Serial substitutions in an 88-residue minibinder against a RinA-family phage transcriptional regulator

The target was a phage transcriptional regulator of the RinA family from Eubacteriales; the chain used may be a single domain of the full protein. RinA proteins are known as activators of late gene transcription in some staphylococcal phages.

Target sequence: MGKRRTDGQKKEEGLVDMDYRMLAKDKLKQLTALRIAVQNLEQRITYIDKMIRWCKKEEEQISLRAEREELIALYRFRKADVQRIEQALAALDPQQRTILDRFYIHRSAYHIERLSEELGYERRAVYYHHDDALRCFALALYGVVDG

The binder was a minibinder with three helices, and its sequence before any substitution was as follows.

Starting binder sequence: DDSSSSITSMIKVVINFAAVGGDSPTAQFFITLLKAMLRKYKELKELLKKYPPDSEKGKSIKKLLKKLEKRIKKLVKEFAEYLREQAQ

The predicted pose of the binder on its target:
Amino acid sequence: MGKRRTDGQKKEEGLVDMDYRMLAKDKLKQLTALRIAVQNLEQRITYIDKMIRWCKKEEEQISLRAEREELIALYRFRKADVQRIEQALAALDPQQRTILDRFYIHRSAYHIERLSEELGYERRAVYYHHDDALRCFALALYGVVDG
Amino acid sequence: DDSSSSITSMIKVVINFAAVGGDSPTAQFFITLLKAMLRKYKELKELLKKYPPDSEKGKSIKKLLKKLEKRIKKLVKEFAEYLREQAQ
């Protein structure tokens, strides 16, 4: 998997000229997997807390607490990622959130048709509003202030 | 003893490299985690001193130390890989 290059454009003041739409799209596609990962980490931490309460061996206590610290650190790291994405989505108006949700988070085979019906837009207009929503989301996520 | 010093040195090297390479949430995640795991590694090393090396308890502690050492080495490798990618 190749790394995305940012050549020649990082001298400008804002993130608007970067291909931040591609980066933002990737984050939206990852959101479901990140949410599941956070849920799984919560369950693993709960299980380890039970093991620690019933564990009688001091050396196993220490090892379990080390594993717990690892899971908590990862949980906090992944949760912060989820919260940052969700906060950027919350900065959008409800229609923009719906469009991005249908395109990337809860996508179905008929997402354009469903959006057209739900929002009262022609197919062409759905794509126009999608592009605008993605741009707004990327600015909220990566640097509205820089923009 | 030598293993504990080796683990500590390895962690210090990667943390110092991160300080030169910049400040990021990902780097802070790795640094925080590695420091916590080092503390637990040292706790197990101290606990081991209380038992004969060939006792059941001693053998159990050694097994846990090896497991934790492997995790630390894996994390150091992952962190170093991350830092090299950021430098490109």

The target site considered here was largely helical. Its helices contributed Glu58, Glu59, Ile62, Ser63, Ala66, Glu69, Glu70, Ala73, Leu74 and Phe77, and a loop contributed Lys57. The surface is therefore rich in acidic side chains, with apolar ones between them and an aromatic ring at one end. All structures and effects described here were computed with a prediction model, not measured, and may not reflect real binding. For the starting binder the model gave no reliable placement on the target, so no contacts could be assigned to its residues. Each variant was compared with the working design, meaning the best-predicted sequence up to that point.

The first variant carried Leu33Ala/Leu44Ile/Leu47Gly, all in binder helix 2. What the three leucines touched was unknown, for want of a dependable pose. In simulations of the complex with the target, the Leu33Ala/Leu44Ile/Leu47Gly variant was predicted to bind less favorably than the working design, which was kept. The new residues could not be placed reliably either. Loss of apolar bulk may have contributed, but the three effects cannot be separated.

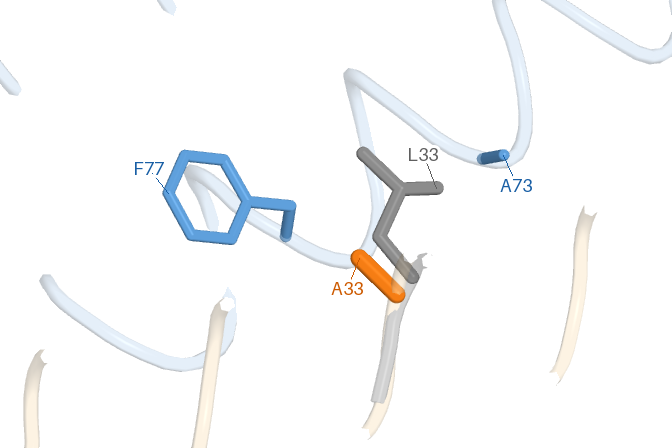
Close-up of Leu33Ala, with the old side chain in gray, the new one in orange and target residues Ala73 and Phe77 in blue; the old binder is laid onto the new pose. Dashes in these pictures mark polar contacts in a single prediction; the text counts only contacts that most of the models share.

The next variant combined Pro25Ala and Leu47Thr in helix 2 with Glu85Gln in helix 3. The contacts of the original residues were again undefined. Pro25Ala/Leu47Thr/Glu85Gln was predicted to render the binder less potent at binding the target, and the working design stayed unchanged. No trustworthy contacts appeared. Threonine is smaller and more polar than leucine, which may have counted against it at position 47, though the other two substitutions could equally have mattered.

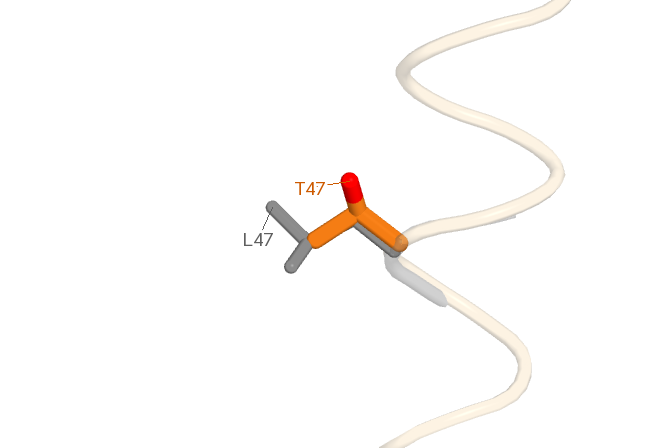
Close-up of Leu47Thr, with the old binder laid onto the new pose; no target residue lies close enough to be drawn.

Arg39Pro/Leu47Lys/Ser60Gly followed, with the first two substitutions in helix 2 and the third in helix 3. Nothing could be said of what the replaced side chains had touched. With Arg39Pro/Leu47Lys/Ser60Gly in place, predicted binding to the target was weaker than for the working design, and none of the three was kept. The pose remained uncertain. Proline and glycine both tend to disfavor helices, so a less stable binder is one plausible explanation.

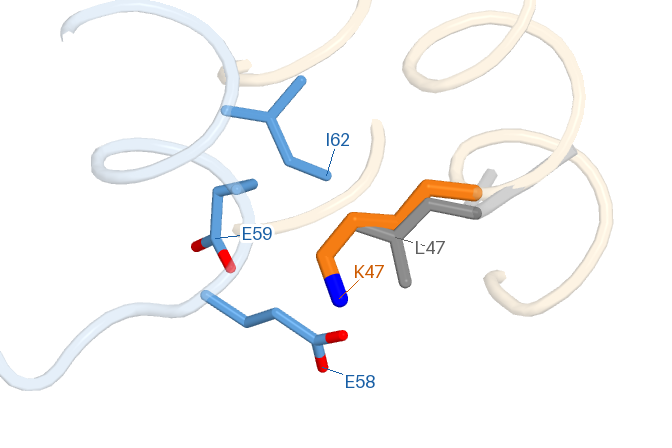
Close-up of Leu47Lys, with target residues Glu58, Glu59 and Ile62.

Leu44Phe was then examined alone. Position 44 lies in helix 2, and its leucine had no assignable partner on the target. Leu44Phe in the binder was expected to lower affinity for the target, so Leu44 was retained. Phenylalanine could not be placed with confidence, and the contacts offer no explanation. Its greater size may have been a poor fit.

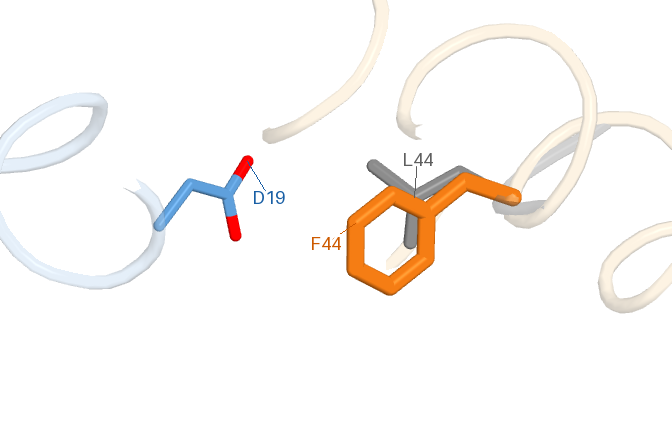
Close-up of Leu44Phe, with the old binder laid onto the new pose and target residue Asp19 drawn.

Another variant joined Lys40Glu in helix 2 to Ser60Ala and Leu64Ala in helix 3, three positions whose contacts were still undefined. In simulations of the complex with the target, the Lys40Glu/Ser60Ala/Leu64Ala variant was predicted to bind less favorably than the working design and was set aside. With no reliable pose, the result cannot be assigned to one position; the lost apolar bulk at position 64 is one possible cause.

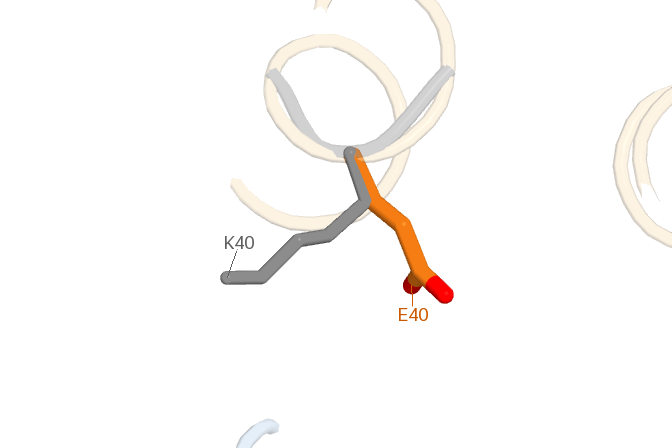
Close-up of Lys40Glu, with the old binder laid onto the new pose; no target residue lies close enough to be drawn.

Glu43Met in helix 2 was next combined with Ser60His and Glu85Trp in helix 3. The original residues had no dependable contacts to compare. Glu43Met/Ser60His/Glu85Trp was predicted to render the binder less potent at binding the target, and the working design was unaltered. The replacements could not be placed reliably, and the model gave no structural basis for the decline.

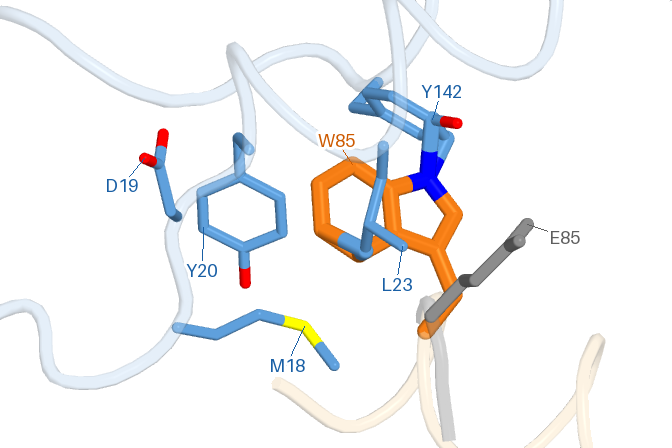
Close-up of Glu85Trp, with the old binder laid onto the new pose and target residues Met18, Asp19, Tyr20, Leu23 and Tyr142.

Thr26Glu/Phe29Leu/Lys57Arg placed two substitutions in helix 2 and one at position 57 in helix 3. As before, the contacts of the old residues were unknown. With Thr26Glu/Phe29Leu/Lys57Arg in place, predicted binding to the target was far stronger than for the working design, and all three were carried forward. The complex now had a confident pose. Glu26 lay against target Phe77, Leu29 nestled against Ala73, Leu74 and Phe77, and Arg57 formed a salt bridge with Glu59. Apolar contact and charge pairing both suit these surroundings, but the gain belongs to the set, not to any one member.

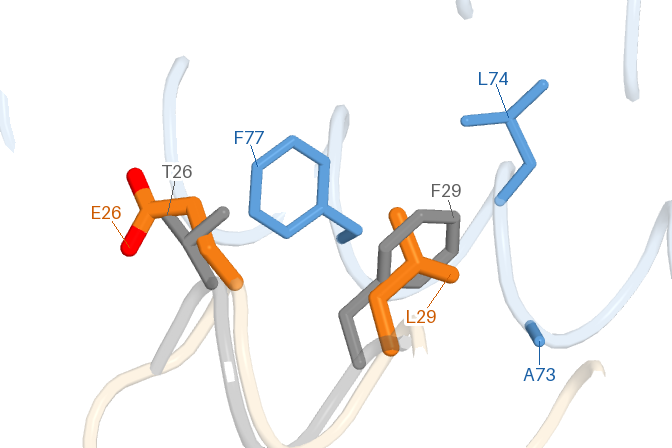
Close-up of Phe29Leu and Thr26Glu, with target residues Ala73, Leu74 and Phe77.

Arg71Asn changed a helix 3 residue that formed a salt bridge with target Glu70 in the new working design. Arg71Asn in the binder was expected to lower affinity for the target by a large margin, and Arg71 was kept. The confident pose disappeared. Asparagine is uncharged and cannot replace the salt bridge, which probably accounts for much of the predicted loss.

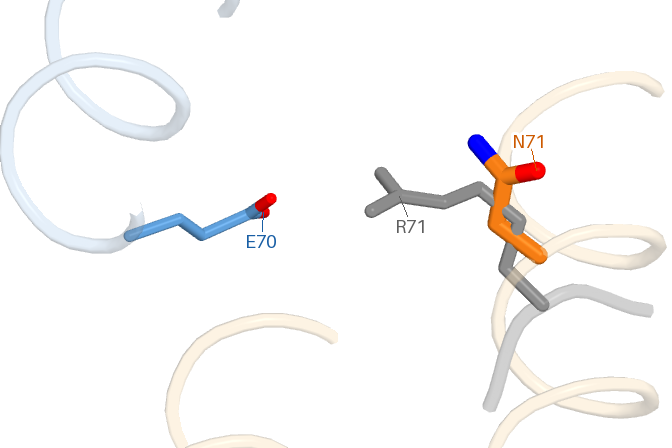
Close-up of Arg71Asn, with the variant laid onto the earlier design's pose and target residue Glu70.

In the Leu33His/Lys40Leu/Arg71Tyr variant, the first two positions were in helix 2 and the third in helix 3. Leu33 had rested against Glu70, Lys40 had lain against Ser63 and Ala66, and Arg71 had paired with Glu70. In simulations of the complex with the target, the Leu33His/Lys40Leu/Arg71Tyr variant was predicted to bind far less favorably than the working design, which was retained. No reliable contacts remained. Removing two positive charges from an acidic surface may have been costly, but the variant does not show how the loss was shared.

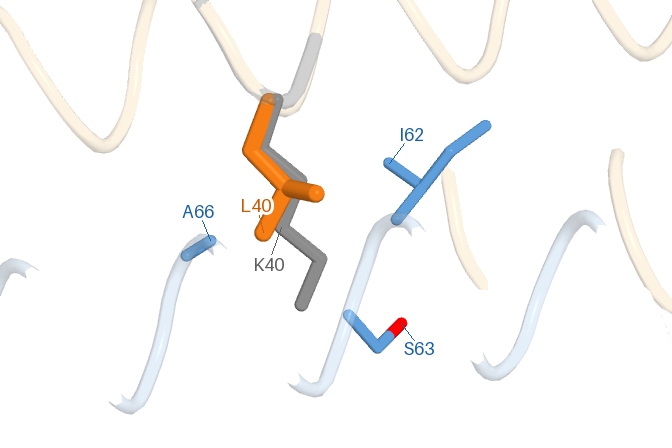
Close-up of Lys40Leu, with the variant laid onto the earlier design's pose and target residues Ile62, Ser63 and Ala66.

Met37Leu in helix 2 was then joined to Lys62Arg and Leu68Val in helix 3. Met37 had lain against Glu70, whereas Lys62 and Leu68 had no lasting contact with the target. Met37Leu/Lys62Arg/Leu68Val was predicted to render the binder more potent at binding the target, and all three substitutions entered the working design. Leu37 only grazed Glu70, and positions 62 and 68 still made no consistent contact. The contacts therefore do not explain the predicted improvement.

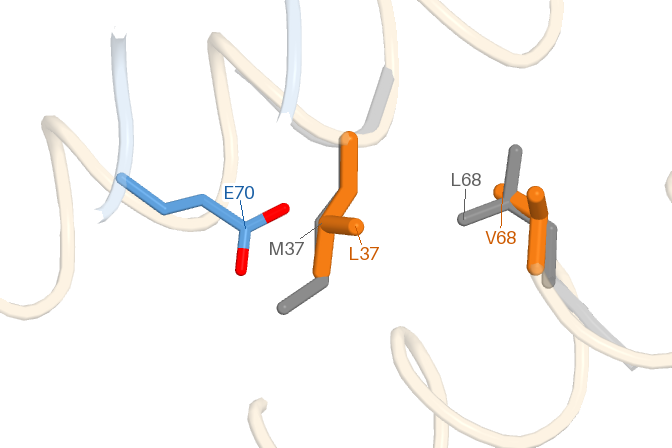
Close-up of Met37Leu and Leu68Val, with target residue Glu70.

Glu43Asp altered a helix 2 residue that rested against Ile62. With Glu43Asp in place, predicted binding to the target was about the same as for the working design, and Glu43 was kept. Asp43 maintained the contact with Ile62. The shorter side chain carries the same charge, which may be why so little changed.

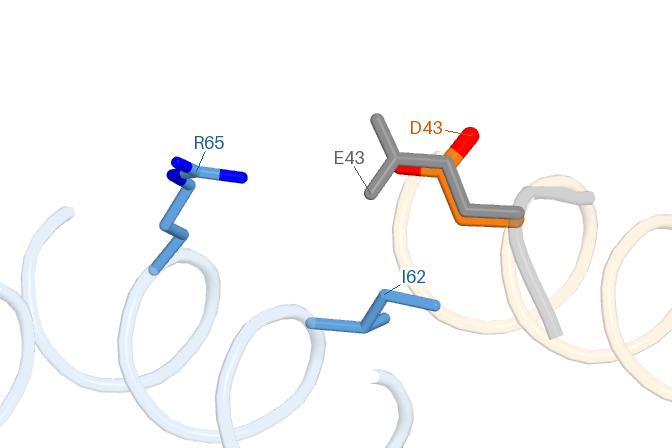
Close-up of Glu43Asp, with target residues Ile62 and Arg65.

Arg71Tyr was now tested by itself, with Arg71 again in its salt bridge to Glu70. Arg71Tyr in the binder was expected to lower affinity for the target greatly, and the working design did not change. The confident pose was lost. Tyrosine is bulky but carries no positive charge, so the result agrees with that for Arg71Asn: charge at this position seems to matter more than size.

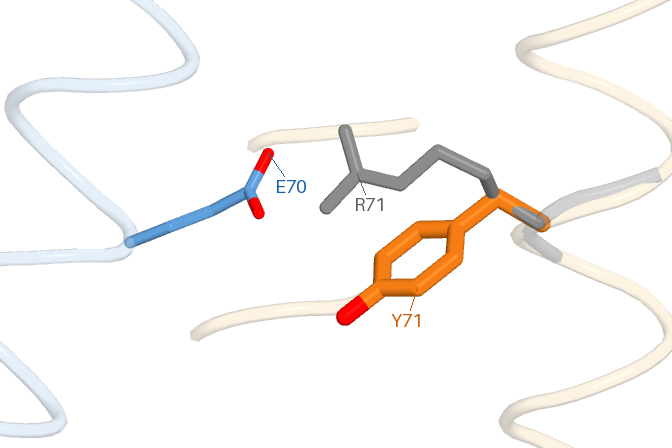
Close-up of Arg71Tyr, with the variant laid onto the earlier design's pose and target residue Glu70.

Glu26Gln/Leu44Ile/Leu64Tyr affected two helix 2 residues and one in helix 3. Glu26 had touched Phe77, Leu44 had sat against Glu59 and Ile62, and Leu64 had lain against Glu59. In simulations of the complex with the target, the Glu26Gln/Leu44Ile/Leu64Tyr variant was predicted to bind far less favorably than the working design and was not adopted. All three contacts became undefined. The larger, more polar tyrosine may have fitted poorly, but no single substitution can be held responsible.

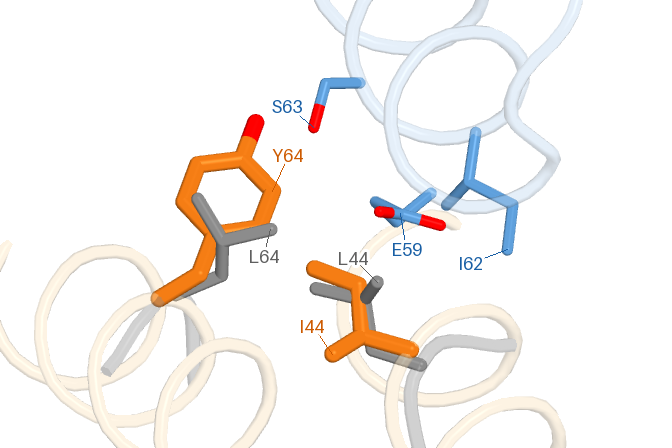
Close-up of Leu64Tyr and Leu44Ile, with the variant laid onto the earlier design's pose and target residues Glu59, Ile62 and Ser63.

Ala36Ile replaced a small helix 2 residue whose contact was limited to Glu69. Ala36Ile was predicted to render the binder more potent at binding the target, and it was carried forward. Ile36 reached Ala66, Glu69 and Glu70. Elsewhere, binder Ile61 gained contact with Glu59, while Thr32 lost its contact with Ala73. The larger apolar side chain probably helped by covering more of the target.

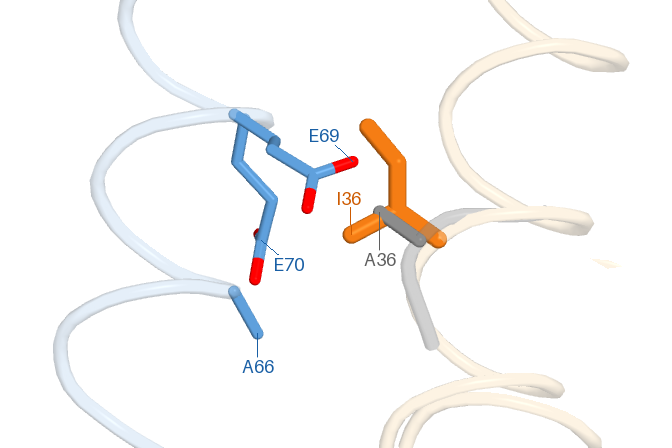
Close-up of Ala36Ile, with target residues Ala66, Glu69 and Glu70.

Val13Ala in helix 1 was combined with Glu26Thr and Ile36Ala in helix 2. Val13 had no settled contact, Glu26 lay against Phe77, and Ile36 covered Ala66, Glu69 and Glu70. With Val13Ala/Glu26Thr/Ile36Ala in place, predicted binding to the target was weaker than for the working design, which was retained. Thr26 made only marginal contact with Phe77, and Ala36 kept only Glu69. Leu37 gained a contact with Glu70, but Ile61 lost Glu59. The reduced contact at position 36 mirrors the gain seen with Ala36Ile, although the other substitutions may also have contributed.

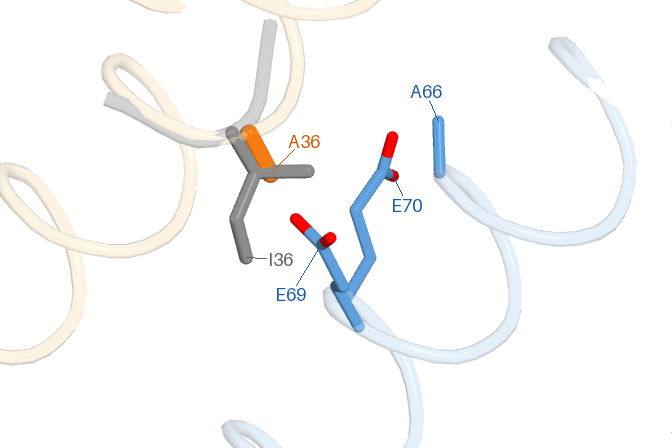
Close-up of Ile36Ala, with target residues Ala66, Glu69 and Glu70.

Val13Gly/Glu26Met/Lys40Glu again paired a helix 1 substitution with two in helix 2. Val13 had no stable partner on the target, Glu26 touched Phe77, and Lys40 lay against Ser63 and Ala66. Val13Gly/Glu26Met/Lys40Glu in the binder was expected to leave affinity for the target essentially intact, and the working design was kept. Met26 still touched Phe77. Glu40 stayed against Ser63 and Ala66 and gained a hydrogen bond to Ser63, but it also brought a like charge near Glu70. Contacts from Pro25 to Phe77 and from Lys50 to Glu58 were lost. These gains and losses may roughly have balanced.

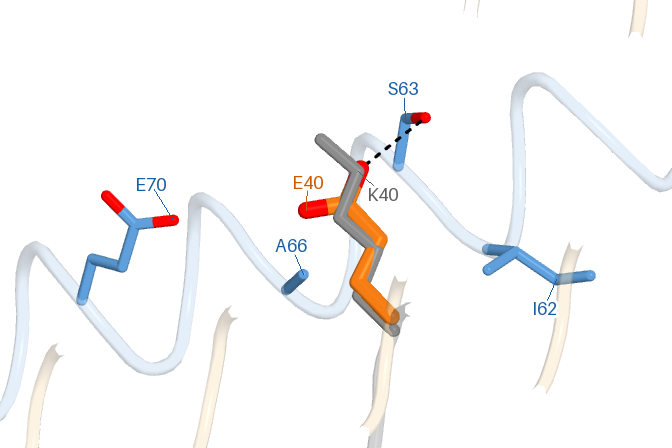
Close-up of Lys40Glu, with target residues Ile62, Ser63, Ala66 and Glu70.

The best-predicted design was thus the one reached with Ala36Ile. It differed from the starting binder by Thr26Glu, Phe29Leu, Ala36Ile, Met37Leu, Lys57Arg, Lys62Arg and Leu68Val, and its predicted binding was far stronger.

Final binder sequence: DDSSSSITSMIKVVINFAAVGGDSPEAQLFITLLKILLRKYKELKELLKKYPPDSERGKSIRKLLKKVEKRIKKLVKEFAEYLREQAQ

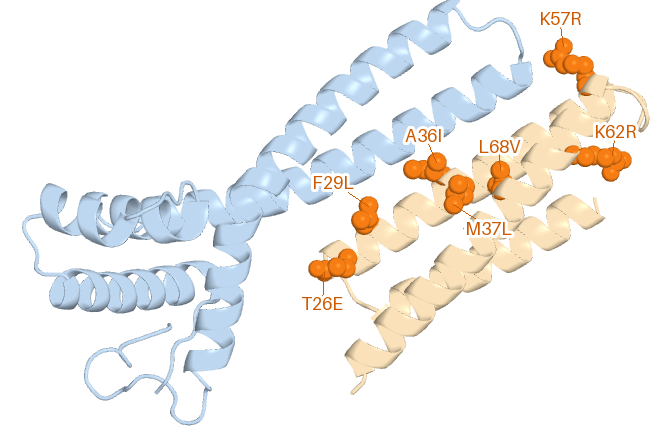
The whole final complex, with the target in pale blue, the binder in pale orange and the side chains that differ from the start shown as orange spheres.

Taken together, the predictions favor a binder whose helix 2 lies along the target's acidic and apolar helical surface, with support from helix 3. Apolar side chains suit Leu29, beside Ala73, Leu74 and Phe77, and Leu44 and Leu47, around Ile62. At position 36, isoleucine was favored over alanine. Positive charge suits the glutamates: Arg39 paired with Glu69, Lys50 with Glu58, Arg57 with Glu59 and Arg71 with Glu70. Of these, Arg71 has the clearest support, since both neutral replacements tested alone were predicted to be much worse.

The predictions advise against uncharged residues at position 71 and against phenylalanine at position 44, the latter judged only in the starting binder. They also give reason for caution about shrinking Leu33 or Leu64, or making Leu47 small or polar, although those changes were seen only in combinations. Position 43 appeared to tolerate aspartate. Position 40 remains unsettled: glutamate occurred in one combination predicted to be weaker and in one predicted to be about neutral. The predicted benefit of Met37Leu/Lys62Arg/Leu68Val is best treated as a property of the set, with its cause unknown.